Reshaping a nanobody against a Rhipicephalus salivary lipocalin

The target is a putative group V salivary lipocalin from Rhipicephalus ticks, possibly a single domain of it: MFHKRVQSHGLILLFAISLYVGSRGSNLETNHISDATQSNAQMSDISGNSVSLQGSNFDGTLDLREVLNTSEDYWVYYQTYSNKYEMYINETNMTIFTTCIRHHKLELTEDEYNFTLYESLNGIKAEENCTGKFINFTLTAGTNKPPKAMQVYPGSEKRPEYMATLEYTDPDSHNCNVYSISYLVTDLANDTGTCEMHIKDSYVHRGPTNSCLTYYNTNCKGKKYQPYIPECNNTDQRDRNSL

The starting design is a 126-residue nanobody: QVQLVESGGGPVEAGGSLRLSCAASGRTGRIRTLAWFRQAPGKEREFLSVLFVLLDKTSIADSVKGRFTMSRDPAKITVYLQMNGLKPEDTAVYYCAALLLYRYQRKPGLDDFSDWGQGTQVTVSS

Residues are numbered sequentially along each chain, not by an antibody scheme. All structures and binding outcomes here are computed predictions, and none comes from an assay.

The binder's CDR1 Arg27 and Arg30 form salt bridges with target Glu119, Glu128 and Glu161. CDR2 and nearby framework cover a largely hydrophobic patch around target Met87, Ile89 and Met94. CDR3 lies along target Tyr85 and reaches Tyr81, Tyr183 and Glu196. Each round makes replacements in the best design so far.

Round 1. L101I+Y104G alters CDR3, where Leu101 rests on target Tyr85 and Tyr104 on target Tyr81, Ile181 and Tyr183. The variant is predicted to bind about as well as the starting design, which stays. Ile101 touches target Tyr85 and Met87, Gly104 only grazes the surface, and binder Arg103 loses its backbone hydrogen bond to Tyr85. The ring at 104 may contribute less than its contacts suggest.

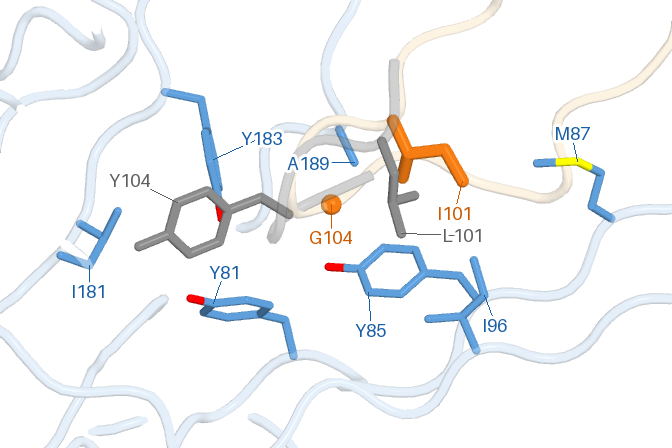
L101I+Y104G near target Tyr81, Tyr85, Met87 and Tyr183, with old side chains gray, new ones orange and target residues blue. Each close-up shows one of several predicted models, with close polar atoms joined by dashes; the text counts only contacts that most of the models share.

Round 2. T33F+Y104T replaces CDR1 Thr33, which brushes target Met87, Ile89 and Met94, and again removes the Tyr104 ring. The modelled variant associates about as readily as the starting design and is set aside. Phe33 meets target Met87, and Thr104 retains Tyr81 and Tyr183. The binder shifts and its Arg30 leaves target Glu128, so gains and losses may cancel.

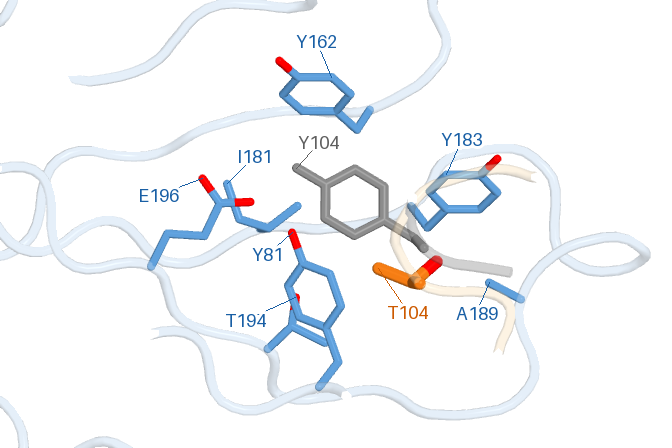
Y104T beside target Tyr81, Ile181 and Tyr183.

Round 3. Consider R103K+F113N in CDR3. Arg103 forms a salt bridge with target Glu196 and a backbone hydrogen bond to Tyr85, while Phe113 sits against target Ile89. The pair greatly hurts predicted binding and is dropped. No reliable pose emerges, so there are no new contacts to interpret. Polar asparagine plausibly suits Ile89 poorly, and lysine lacks arginine's broad hydrogen-bonding group, but neither replacement is tested alone.

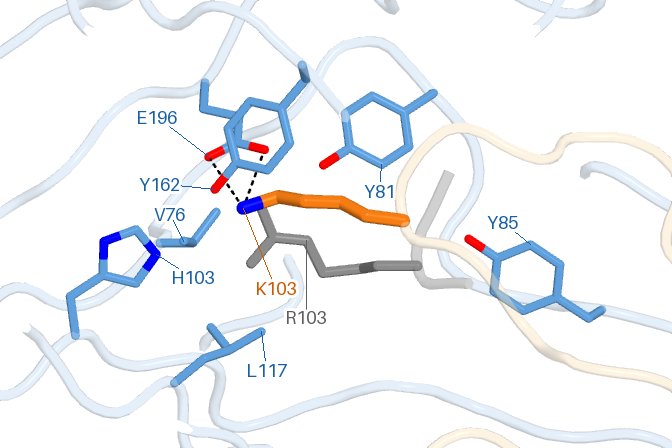
R103K with target Tyr81, Tyr85 and Glu196.

Round 4. R106T replaces a CDR3 arginine that has no steady contact with the target. The variant wins on predicted affinity and becomes the best design so far. Thr106 nestles against target Ser82 and Tyr85, and its backbone hydrogen-bonds to that of Glu86. The shorter side chain may help the loop settle along this strand, outweighing the lost salt bridge between binder Arg30 and target Glu128.

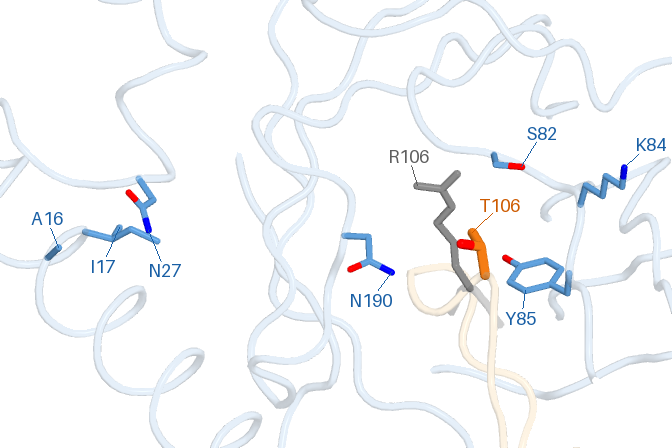
R106T beside target Ser82, Lys84 and Tyr85.

Round 5. L101K+P108A changes CDR3 Leu101, against target Tyr85, and Pro108, against target Met87. This variant is a stronger predicted binder than the best design so far, and both replacements are carried forward. The pose shifts, with Lys101 and Ala108 both touching Tyr85, and Ala108 makes backbone hydrogen bonds with target Glu86 and Tyr88. Alanine has the backbone NH that proline lacks, a plausible reason for the gain, although Lys101 may share the credit.

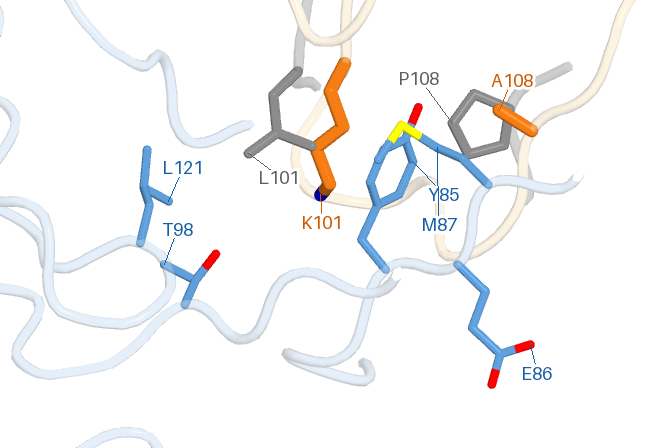
L101K+P108A near target Tyr85, Glu86 and Met87.

Round 6. K101S+T106R removes binder Lys101 from target Tyr85 and Thr106 from target Ser82. Predicted binding is about the same, so Lys101 and Thr106 stay. In a shifted pose, Ser101 still touches Tyr85, and Arg106 gives up Ser82 but keeps the backbone bond to Glu86. With Ala108 present, backbone pairing may matter more than either side chain.

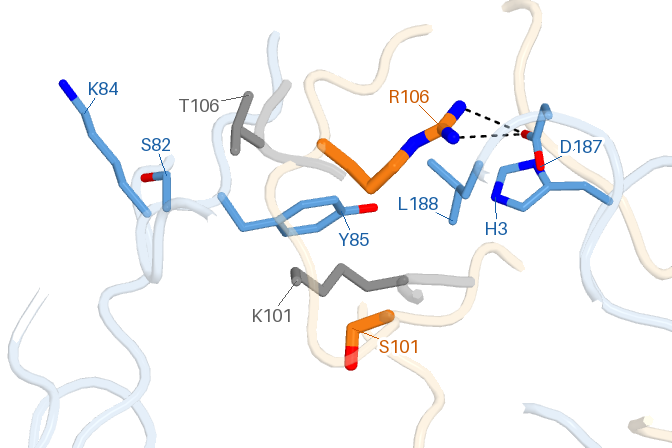
K101S+T106R near target Ser82, Lys84 and Tyr85.

Round 7. G26E+G29R adds charged side chains at two CDR1 glycines that lack steady target contacts. Set against the best design so far, the variant is predicted to bind more weakly and is discarded. Glu26 hydrogen-bonds to target Ser156, and Arg29 forms salt bridges with target Glu119 and Glu128. However, the binder moves and its Arg27 loses target Glu128, Pro154 and Glu157. The new arginine may merely compete with an existing one, or the loop may need glycine's flexibility.

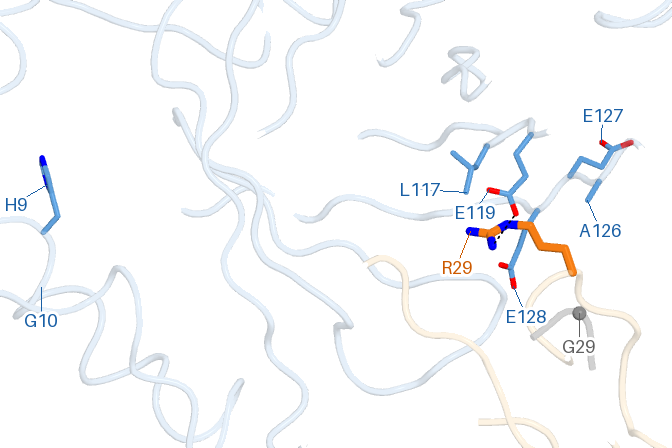
G29R among target Leu117, Glu119 and Glu128.

Round 8. L54P+Y104L replaces CDR2 Leu54, which contacts target Ile96 and Leu121, and CDR3 Tyr104, now resting on target Tyr81. The modelled variant associates about as readily as the best design so far and is not kept. Pro54 holds only Leu121, while Leu104 touches Tyr81 and Tyr183. A new salt bridge from binder Arg32 to target Glu119 may offset the lost packing.

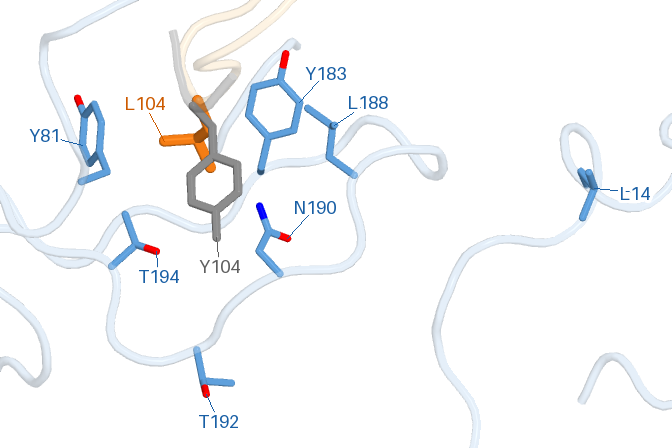
Y104L beside target Tyr81, Tyr183 and Leu188.

Round 9. Next, L54W+Y104F puts different aromatic rings in place of the same binder residues, Leu54 on target Ile96 and Leu121 and Tyr104 on target Tyr81. The pair hurts predicted binding and is dropped. Phe104 reaches target Tyr81, Tyr162, Ile181 and Tyr183, but Trp54 retains only Leu121. The pose shifts, and binder Arg27 trades its salt bridge with target Glu161 for one with Glu157. Tryptophan may be too bulky here, though its effect is not isolated.

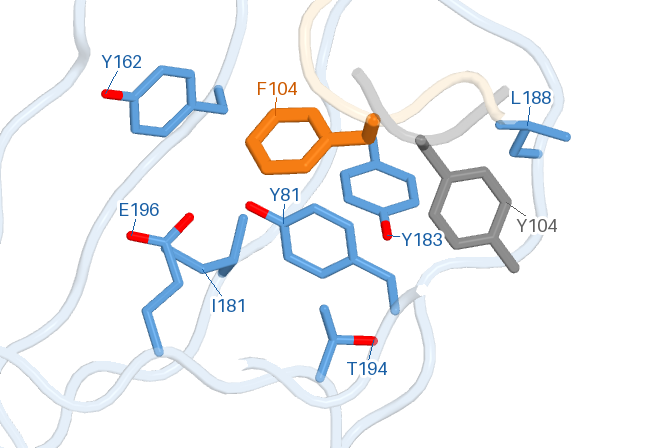
Y104F among target Tyr81, Tyr162, Ile181 and Tyr183.

Round 10. R103Y replaces the CDR3 arginine that now lies against target Tyr81 and hydrogen-bonds to it. The variant roughly ties on predicted affinity, so the best design so far stands. Tyr103 contacts target Glu161 and Tyr162, hydrogen-bonds to Glu196, and bonds to Glu161 through its backbone. A ring with a polar tip appears to be an even trade for arginine in this mixed aromatic and acidic site.

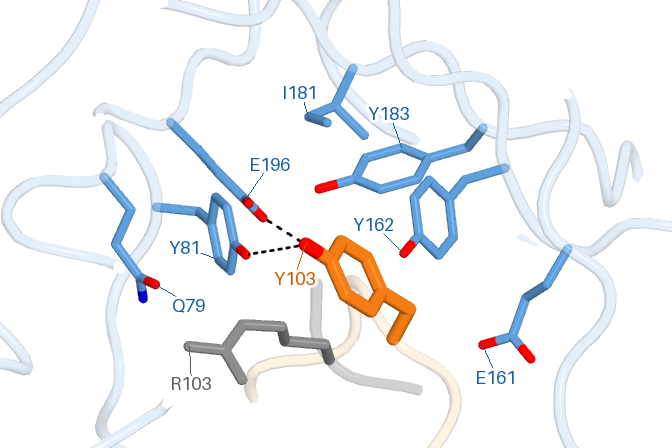
R103Y near target Tyr81, Glu161, Tyr162 and Glu196.

Round 11. R103Y+Y104G replaces both CDR3 residues that lean on target Tyr81. The variant is a stronger predicted binder and becomes the best design so far. The pose shifts, and Tyr103 makes the contacts seen in round 10 while also packing against target Ile181 and Glu196. Gly104 hardly meets the target. Since R103Y alone only tied, glycine probably helps by giving its neighbour room or backbone freedom.

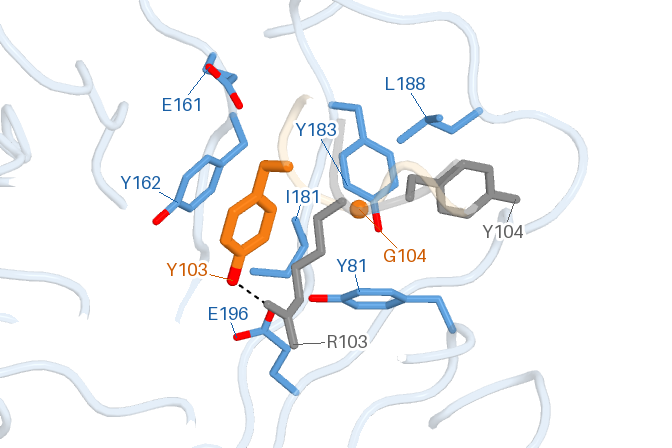
R103Y+Y104G near target Tyr81, Tyr162, Ile181 and Glu196.

Round 12. L55D puts an acid in place of CDR2 Leu55, which lies on target Met94. Computed binding is essentially unchanged, and leucine stays. Asp55 still touches Met94, and binder Leu54 joins it there as Lys57 withdraws. The position may be exposed enough to accommodate a charge.

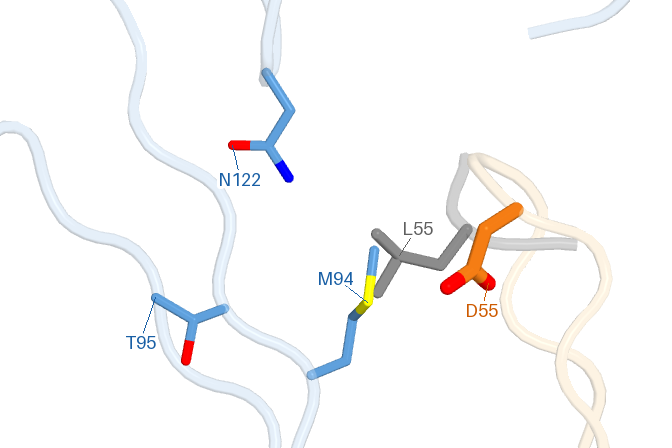
L55D beside target Met94, Thr95 and Asn122.

Round 13. L110F enlarges CDR3 Leu110, which only skims target Tyr88 and Ile89. Set against the best design so far, the variant is a roughly equivalent binder in the prediction and is not adopted. Phe110 packs against target Ile89 and Asn90, while binder Gln105 loses target Leu188. Ile89 is already well covered, so another ring may add little.

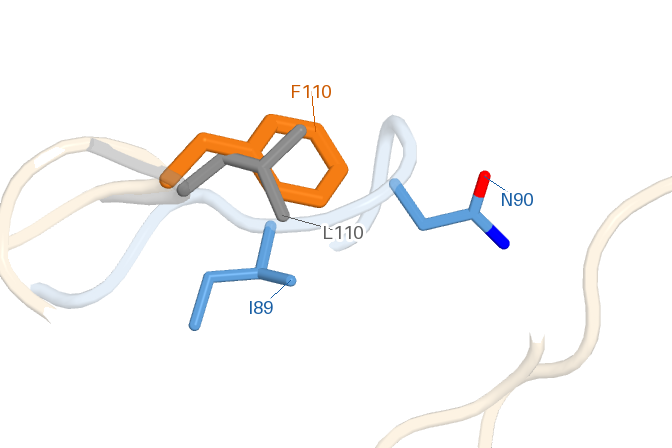
L110F beside target Ile89 and Asn90.

Round 14. Y103R restores arginine in place of the binder tyrosine that touches target Glu161, Tyr162, Ile181 and Glu196. The modelled variant associates about as readily as the best design so far, and Tyr103 stays. Arg103 keeps the backbone bond to Glu161, hydrogen-bonds to target His103 and Tyr162, and forms a salt bridge with Glu196. Either long side chain seems to serve, which suggests that Gly104 mattered in round 11.

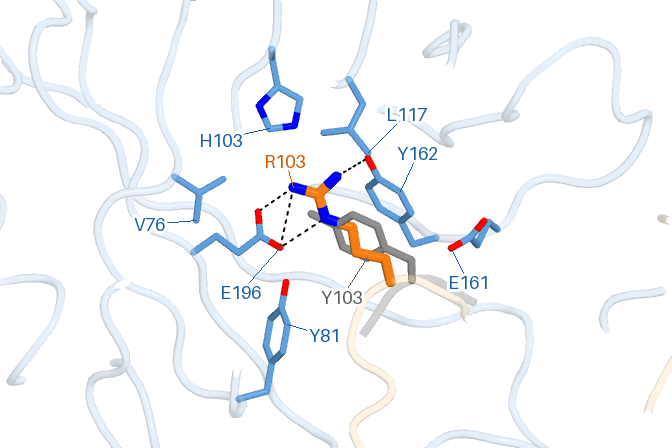
Y103R near target His103, Glu161, Tyr162 and Glu196.

Round 15. Y102R+Y103R repeats that replacement and also changes CDR3 Tyr102, which lies across target Glu161, Val185 and Thr186. The pair hurts predicted binding and is dropped. Arg103 still pairs with target Glu196, but Arg102 retains only Val185, and binder Arg30 swaps target Glu119 for Glu161. Because Y103R alone made little difference, the likely cause is losing the ring at 102 or placing two positive charges side by side.

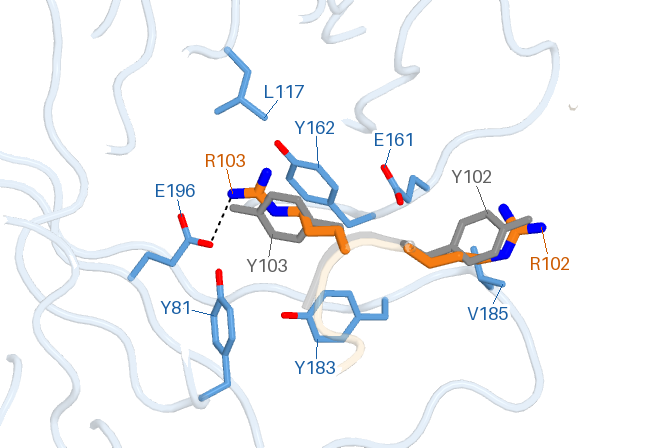
Y102R+Y103R near target Glu161, Tyr162, Val185 and Glu196.

The best design overall comes from round 11 and carries L101K+R103Y+Y104G+R106T+P108A. It is predicted to bind far better than the starting design, with a confidently modelled interface: QVQLVESGGGPVEAGGSLRLSCAASGRTGRIRTLAWFRQAPGKEREFLSVLFVLLDKTSIADSVKGRFTMSRDPAKITVYLQMNGLKPEDTAVYYCAALLKYYGQTKAGLDDFSDWGQGTQVTVSS

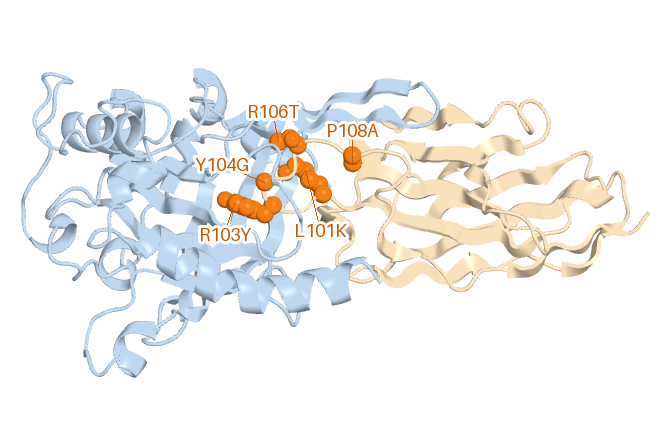
The final complex, with the target pale blue, the binder pale orange and side chains that differ from the start as orange spheres.

For this target, the predictions favor a CDR3 that pairs its backbone with target Glu86 and Tyr88. Alanine at binder position 108 suits that pairing, as does threonine at 106, while 101 accepts varied side chains against target Tyr85. They also favor tyrosine at 102, tyrosine or arginine at 103 reaching target Glu196, and glycine at 104.

Elsewhere, the favored design keeps binder Phe47, Val50, Phe52 and Phe113 around target Ile89, and Leu54 against target Ile96 and Leu121. Binder Ser59 hydrogen-bonds to target Asn90 and Thr92, and Arg27 and Arg30 face the target's glutamates. Most of these residues were never varied, so their importance is inferred from contacts. Positions 55 and 110 tolerate the replacements tried.

The predictions argue against R103K+F113N most strongly, and also against charges replacing both CDR1 glycines at 26 and 29, tryptophan at 54 with phenylalanine at 104, and adjacent arginines at 102 and 103. Extra contacts alone are a poor guide here, since the predicted gains all come with shrinking a CDR3 side chain or freeing its backbone.